# Mutating a minibinder against a Dependentiae nucleotidyltransferase

The target is a nucleotidyltransferase, or possibly one domain of it, from unclassified Candidatus Dependentiae.

Target sequence: MEALNGKYETCIQALKTLKEGIDSIDILKQQTFTGISNEDLKKIFRDSIIQRFEYSFDCVWKYLKLFLENQKIILEIKSPKYIFRQLMAIGIINEEECLTGMQMVDDRNLTTHLYNEKKTNEIAINILQYHKLMKTIMEKSKPELCLGSN

The site is a mostly helical surface with an adjoining loop, and it mixes hydrophobic and polar side chains. The binder has 84 residues and meets it with two helices.

Starting design: SKVIAEIEFLIAFLEGQLKTLERFLKDPQKNKEAAEGEDAEEYQEQIAQILVQISKVKEQIAILRKLLEEEEEKEEEEEEEEEQ

Structure prediction before any mutation:
């Protein structure tokens, strides 16, 4: 329970920083600075949001693995996509949310090797819906809902 | 100025990310010390990826701090010209 609570709080903190990044994207529109282009600034800002997504996703899916294990669910496969299928099986998410989760896993895997600006921008656009999904899942997976705690 | 404030905002944005990454480094470091074999290697891979992310953020901050110094110098020169 203490480990589950600690990991939950870390995920909430990560999601907060991701939300701050998303909310800040509109603040730095169309600015010109001496010595750096607006496009380069946008890339730095975008890359920061993608990194916030990376560690938020990594934290969330590992928390959900621990949460399901504390629900005494035997996890035959230890992958993020299997975790989302298990969440659907126990009713925490519906089919549409599960499909979004599958897309989120694919996009997270692609962030390791982002050499294509078009794909990078597509992933960045999707991060808003991914944050919403992760936030919703975390609200339905609080440690106090876990069987066998304390 | 507005330009200086925007550069300062982006630096603070990245410094917040740096603090978060440093926080996330603590758990895999602790778990690696308690783990053996393949589990220890998995935590080491997590640590290495976080360290790469930290290095990238630090480099971006350094670039922006240099830009901030240049912009402050530009505004100082403009103020001197206006006083003439």
């Amino acid at each position: 329970m203490e480990a589950l609570n600690g990991k939950y709080e870390t995920c909430i903190q990560a999601l907060k920083t991701l939300k701050e990044g998303i909310d800040s994207i509109d603040i730095l529109k169309q600015q010109t600075f001496t010595g750096i282009s607006n496009e380069d600034l946008k890339k730095i800002f975008r890359d920061s949001i993608i990194q916030r997504f990376e560690y938020s996703f990594d934290c969330v899916w590992k928390y959900l693995k621990l949460f399901l294990e504390n629900q005494k669910i035997i996890l035959e496969i230890k992958s993020p996509k299997y975790i989302f299928r298990q969440l659907m099986a126990i009713g925490i998410i519906n089919e549409e949310e599960c499909l979004t989760g599958m897309q989120m896993v694919d996009d997270r895997n692609l962030t390791t090797h982002l050499y294509n600006e078009k794909k990078t921008n597509e992933i960045a656009i999707n991060i808003l819906q991914y944050h919403k999904l992760m936030k919703t899942i975390m609200e339905k997976s609080k440690p106090e809902l876990c069987l066998g705690s304390n | 100025s507005k330009v200086i404030a925007e550069i300062e905002f982006l630096i603070a944005f990245l410094e917040g990310q740096l603090k978060t990454l440093e926080r996330f480094l603590k758990d895999p470091q602790k778990n690696k010390e308690a783990a053996e074999g393949e589990d220890a290697e998995e935590y080491q891979e997590q640590i290495a990826q976080i360290l790469v992310q930290i290095s990238k953020v630090k480099e971006q901050i350094a670039i922006l701090r240099k830009l901030l110094e240049e912009e402050e110098e530009k505004e100082e020169e403009e103020e001197e010209e206006e006083e003439q």

All structures and binding effects here are model predictions, not experimental measurements. Each step mutates the best design so far and is compared with it.

## Step 1. V3A/L10Y/F13Y

On binder helix 1, V3 has no stable contact, while L10 rests against target L28, L41 and F45. Binder F13 lies against target G21, S24, F45, S48 and R52, with a backbone hydrogen bond to R52. The combination is predicted to be harmful. No reliable binding mode emerges, and no single mutation can be blamed.

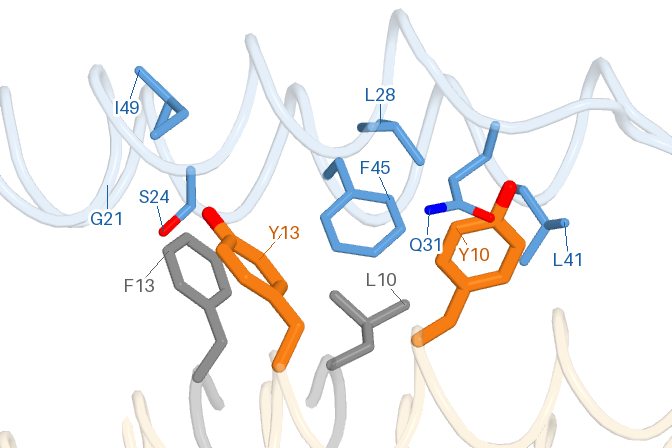
Binder L10Y and F13Y near target G21, S24, L28, L41 and F45, with old side chains gray, new ones orange and target residues blue. Here and below, any dashes link polar atoms that lie close in one sampled model; only those that persist from model to model count as bonds in the text.

## Step 2. Q17M

Binder Q17, on helix 1, hydrogen-bonds to target S48 and Q51 and leans on R52. Methionine is predicted to be harmful here, leaving the binder's placement uncertain. It cannot replace the amide's hydrogen bonds, which probably help anchor the helix.

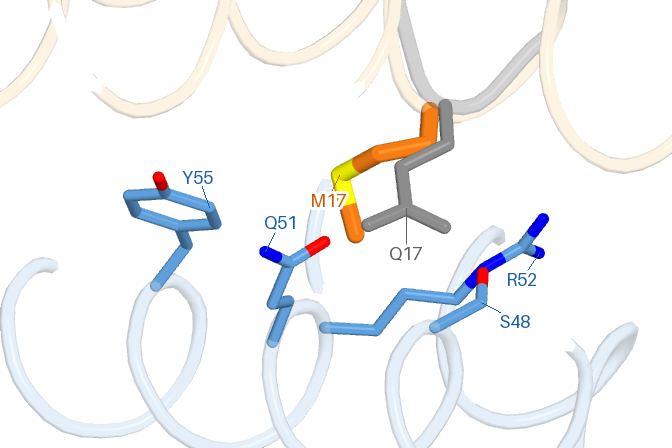
Binder Q17M beside target S48, Q51, R52 and Y55.

## Step 3. F13Y

This step changes only binder F13, whose ring lies among target G21, S24, F45, S48 and R52. The prediction is again harmful, with no dependable pose. The added hydroxyl may crowd the pocket or be buried without a partner, and it could suffice to explain step 1.

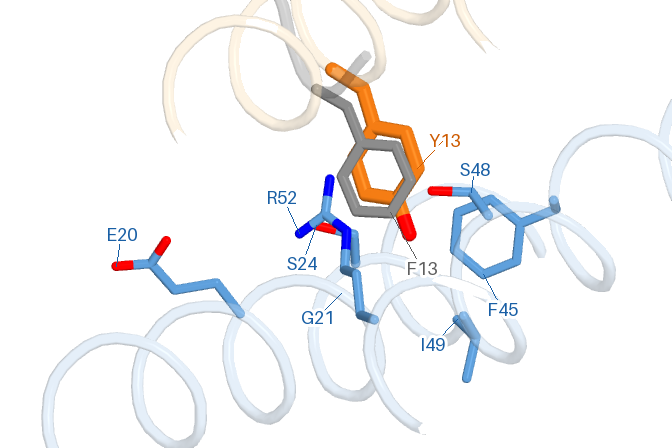
Binder F13Y among target G21, S24, F45, S48 and R52.

## Step 4. E6M/F13M/Q17Y

Binder E6, on helix 1, touches target loop residues Q31 and F33, while F13 occupies its pocket and Q17 bonds to target S48 and Q51. Together the mutations are predicted to be harmful, and the complex is poorly defined. Losing Q17 is a plausible cause, given step 2, but is not isolated.

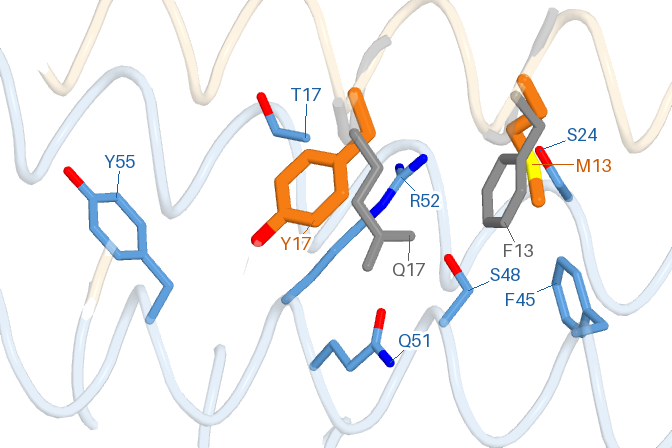
Binder F13M and Q17Y near target F45, S48, Q51 and R52.

## Step 5. L10F/Q53H

Binder L10 contacts target L28, L41 and F45, and Q53, on helix 2, hydrogen-bonds to target E54. The pair is predicted to be harmless but offers no gain, so it is not kept. F10 retains the same hydrophobic neighbors, and H53 keeps the bond while adding contact with target Q51. Each replacement seems to do its predecessor's job.

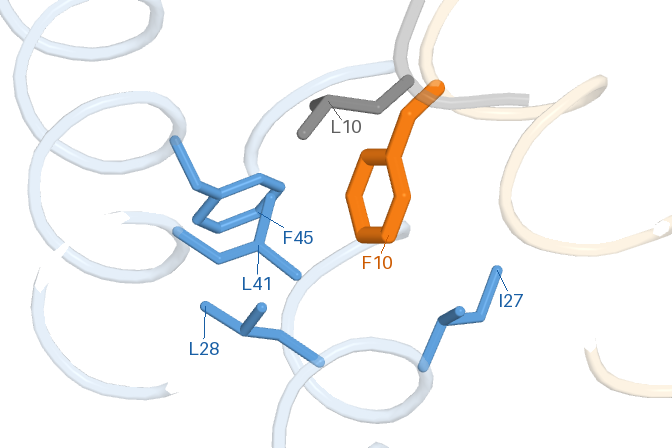
Binder L10F beside target I27, L28, L41 and F45.

## Step 6. Q60K

Binder Q60, on helix 2, only grazes target I44 and D47. Lysine is predicted to be harmful, and no convincing pose is found, although it might have paired with D47. The slight original contacts do not explain this.

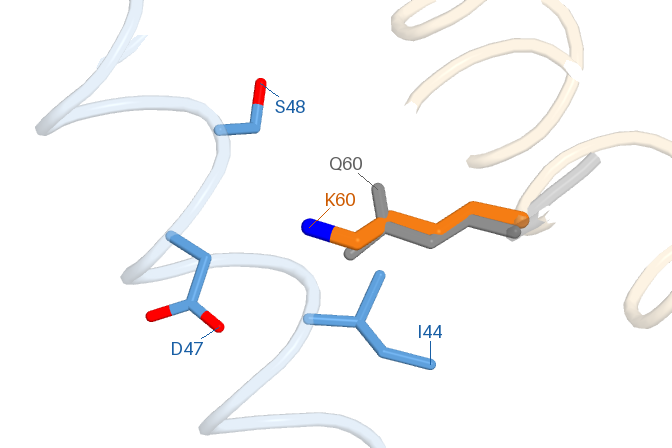
Binder Q60K laid onto the earlier design's pose, near target I44, D47 and S48.

## Step 7. F13L/E70Q

Binder F13 reaches from target G21 to R52, whereas E70, on helix 2, has no regular partner. These mutations are predicted to be harmless, with no real change, and are set aside. L13 keeps only target F45 and the backbone bond to R52, and Q70 brushes target G35. Binder L14 and L64 now reach F45 too, perhaps compensating for the smaller side chain.

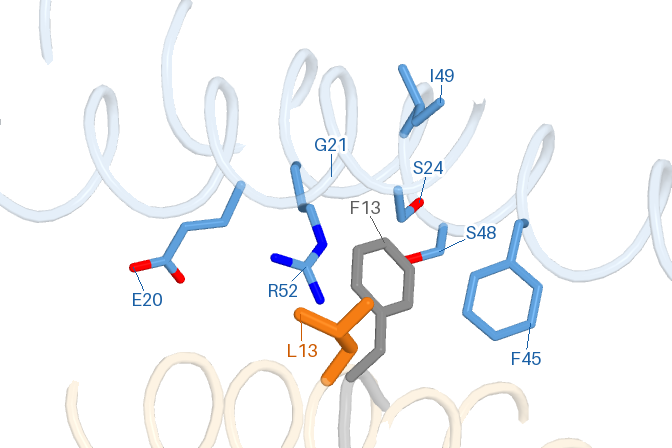
Binder F13L among target G21, S24, F45, S48 and R52.

## Step 8. E6K/L14W

Binder E6 lies against target Q31 and F33, and L14, also on helix 1, skims target I44 and S48. The predicted effect is harmful, with no trustworthy placement. Lysine may suit the loop poorly, or tryptophan may be too bulky; the step cannot separate these possibilities.

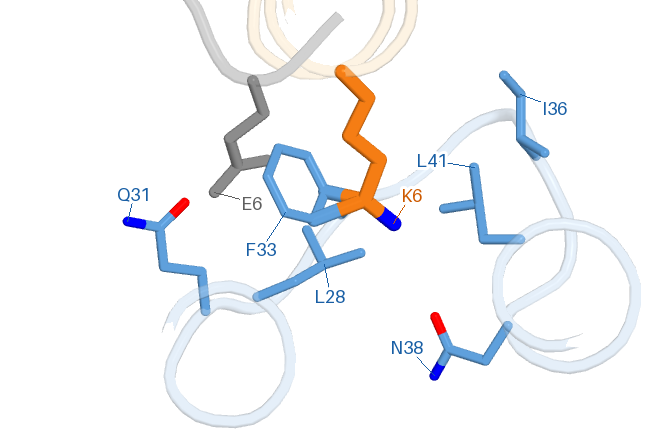
Binder E6K near target L28, Q31, F33 and L41.

## Step 9. F13Y/Q17H/E71S

Binder F13 and Q17 both contact target S48 and R52, while E71, on helix 2, has no lasting contact. This trio is predicted to be harmful and yields no clear binding mode. Because F13Y does the same alone, little can be learned about the other two.

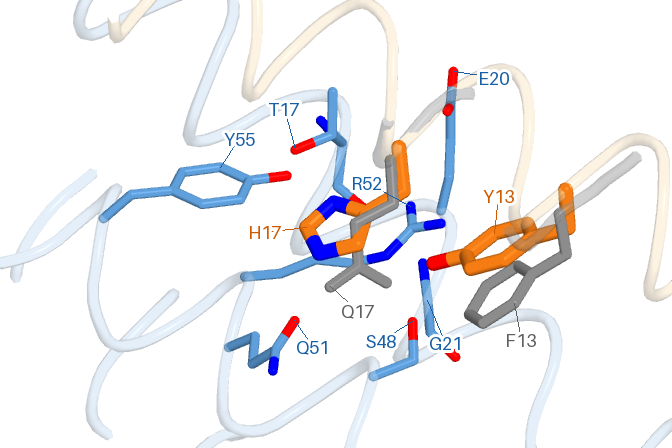
Binder F13Y and Q17H laid onto the earlier design's pose, near target G21, S48, Q51 and R52.

## Step 10. E6L

Binder E6 holds a charged side chain against target Q31 and F33. Leucine is predicted to be helpful, and this becomes the best design so far. L6 keeps both contacts and adds target L28, while binder Q17 gains a hydrogen bond to target R52. A nonpolar side chain probably suits the L28 and F33 surface better than a carboxylate, which is costly to strip of water.

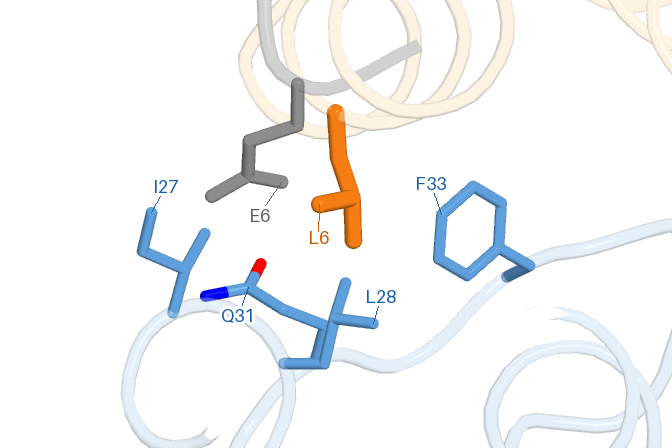
Binder E6L beside target I27, L28, Q31 and F33.

## Step 11. Q17Y/Q60L

Binder Q17 now bonds to target S48, Q51 and R52, and Q60 lightly touches target I44 and D47. Replacing both is predicted to be very harmful, and the pose becomes unreliable. Tyrosine is unlikely to reproduce the amide's bonding pattern, but either mutation could contribute.

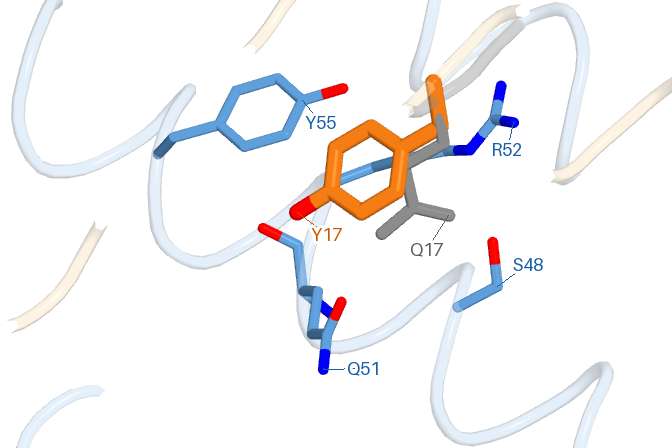
Binder Q17Y laid onto the earlier design's pose, near target S48, Q51, R52 and Y55.

## Step 12. L6W/V57S

Binder L6 contacts target L28, Q31 and F33, while V57, on helix 2, just reaches target Q51. The pair is predicted to be helpful and is carried forward. W6 extends its contacts to target I27, which binder F9 relinquishes, and S57 hydrogen-bonds to Q51. Broader hydrophobic coverage and the new polar bond are both plausible contributors.

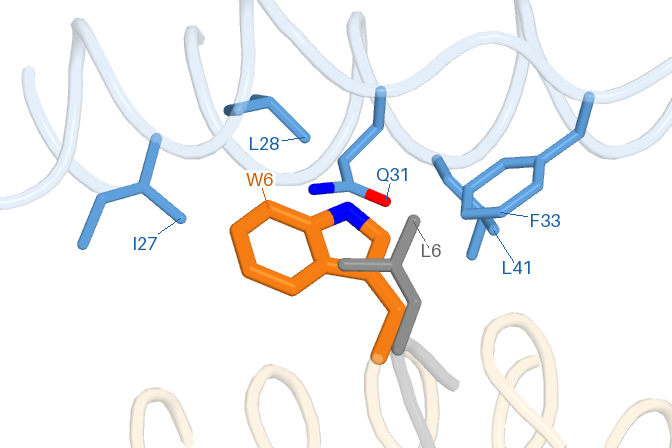
Binder L6W beside target I27, L28, Q31, F33 and L41.

## Step 13. Q60F

Binder Q60 now rests against target I44. Phenylalanine is predicted to be very harmful, leaving no credible pose. Lysine, and leucine alongside Q17Y, also fare badly, so this position may need a neutral polar group near target D47, although the contacts do not establish why.

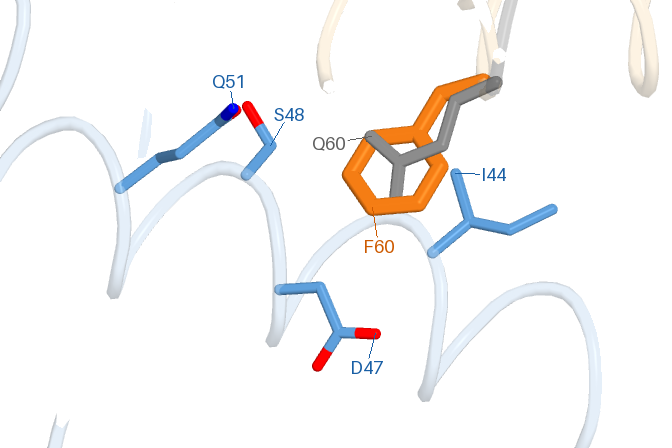
Binder Q60F near target I44, D47, S48 and Q51.

## Step 14. K2F/L67Y

Binder K2, at the start of helix 1, grazes target Q31 and F33, and L67, on helix 2, grazes target L41. The change is predicted to be harmless, but brings no advance and is dropped. F2 settles against F33, while Y67 contacts L41 and hydrogen-bonds to target D40. These peripheral additions apparently matter little.

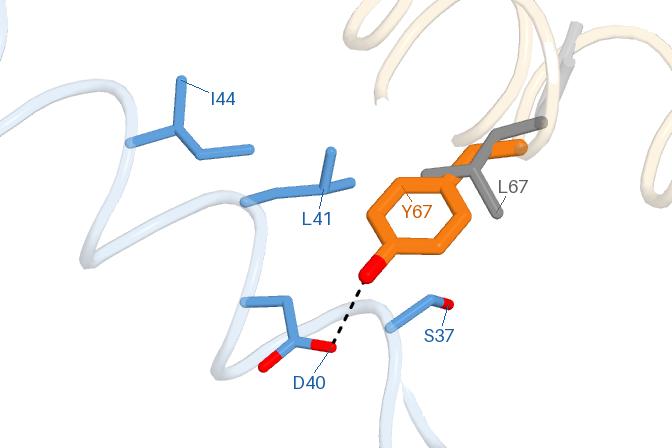
Binder L67Y near target S37, D40, L41 and I44.

## Step 15. F24H

Binder F24, on helix 1, covers target T10, A14 and Y55. Histidine there is predicted to be very harmful, and the binder has no well-defined position. The smaller, more polar ring is probably a poor match for this largely nonpolar patch.

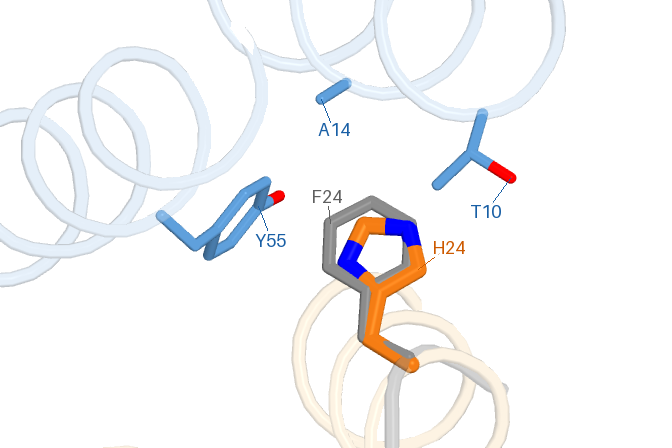
Binder F24H laid onto the earlier design's pose, near target T10, A14 and Y55.

## Step 16. V3M/G16S/L64P

Binder V3 now touches target F33, G16 on helix 1 has no consistent partner, and L64 on helix 2 contacts target I44. The three mutations are predicted to be helpful and are kept. M3 stays against F33, S16 brushes target R52, and P64 only skims target L41 and I44. Binder F9 gains target I27 and F45, and L10 gains I44. Binder W6 loses F33, and binder Q46 loses target K62. A small repacking may account for the gain, but no mutation is isolated, and proline usually destabilizes a helix.

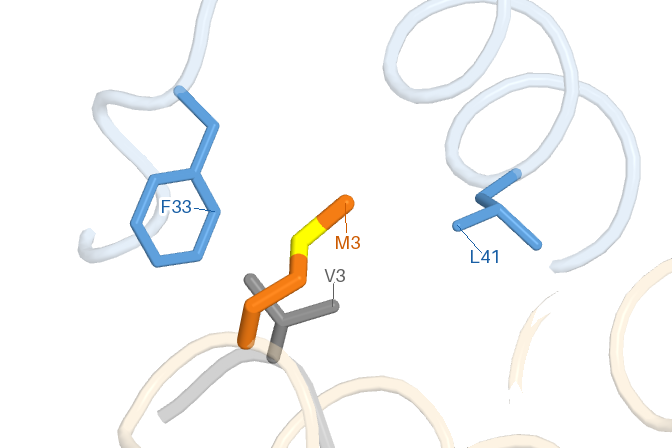
Binder V3M near target F33 and L41.

## The final design and what the target favors

The step 16 design is the best overall. It carries V3M/E6W/G16S/V57S/L64P and is predicted to be far better than the start, with a confidently modelled interface.

Final design: SKMIAWIEFLIAFLESQLKTLERFLKDPQKNKEAAEGEDAEEYQEQIAQILVQISKSKEQIAIPRKLLEEEEEKEEEEEEEEEQ

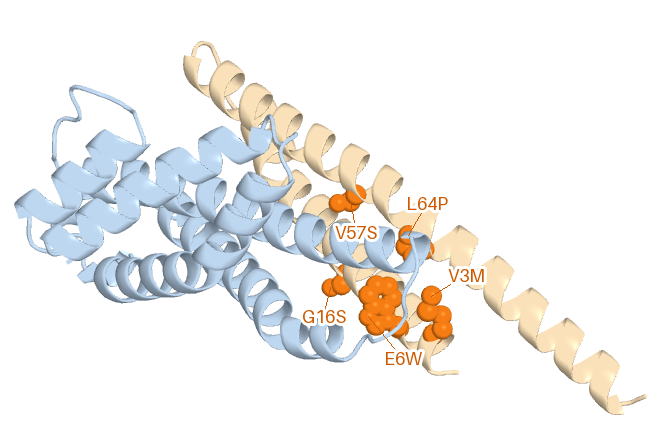
The whole final complex, with the target pale blue, the binder pale orange and side chains that differ from the start as orange spheres.

The predictions favor an interface carried mainly by binder helix 1. Hydrophobic side chains at binder positions 6, 9 and 10 cover target I27, L28, L41, I44 and F45, with leucine or tryptophan preferred to glutamate at position 6. Position 13 suits phenylalanine, or leucine, near target F45 and R52, and position 24 suits phenylalanine over target T10, A14 and Y55.

Between these patches, the predictions favor neutral hydrogen-bonding groups: binder Q17 for target S48, Q51 and R52, and possibly binder S57 for Q51. They argue against tyrosine at binder position 13, histidine at 24, and replacing Q17 or Q60.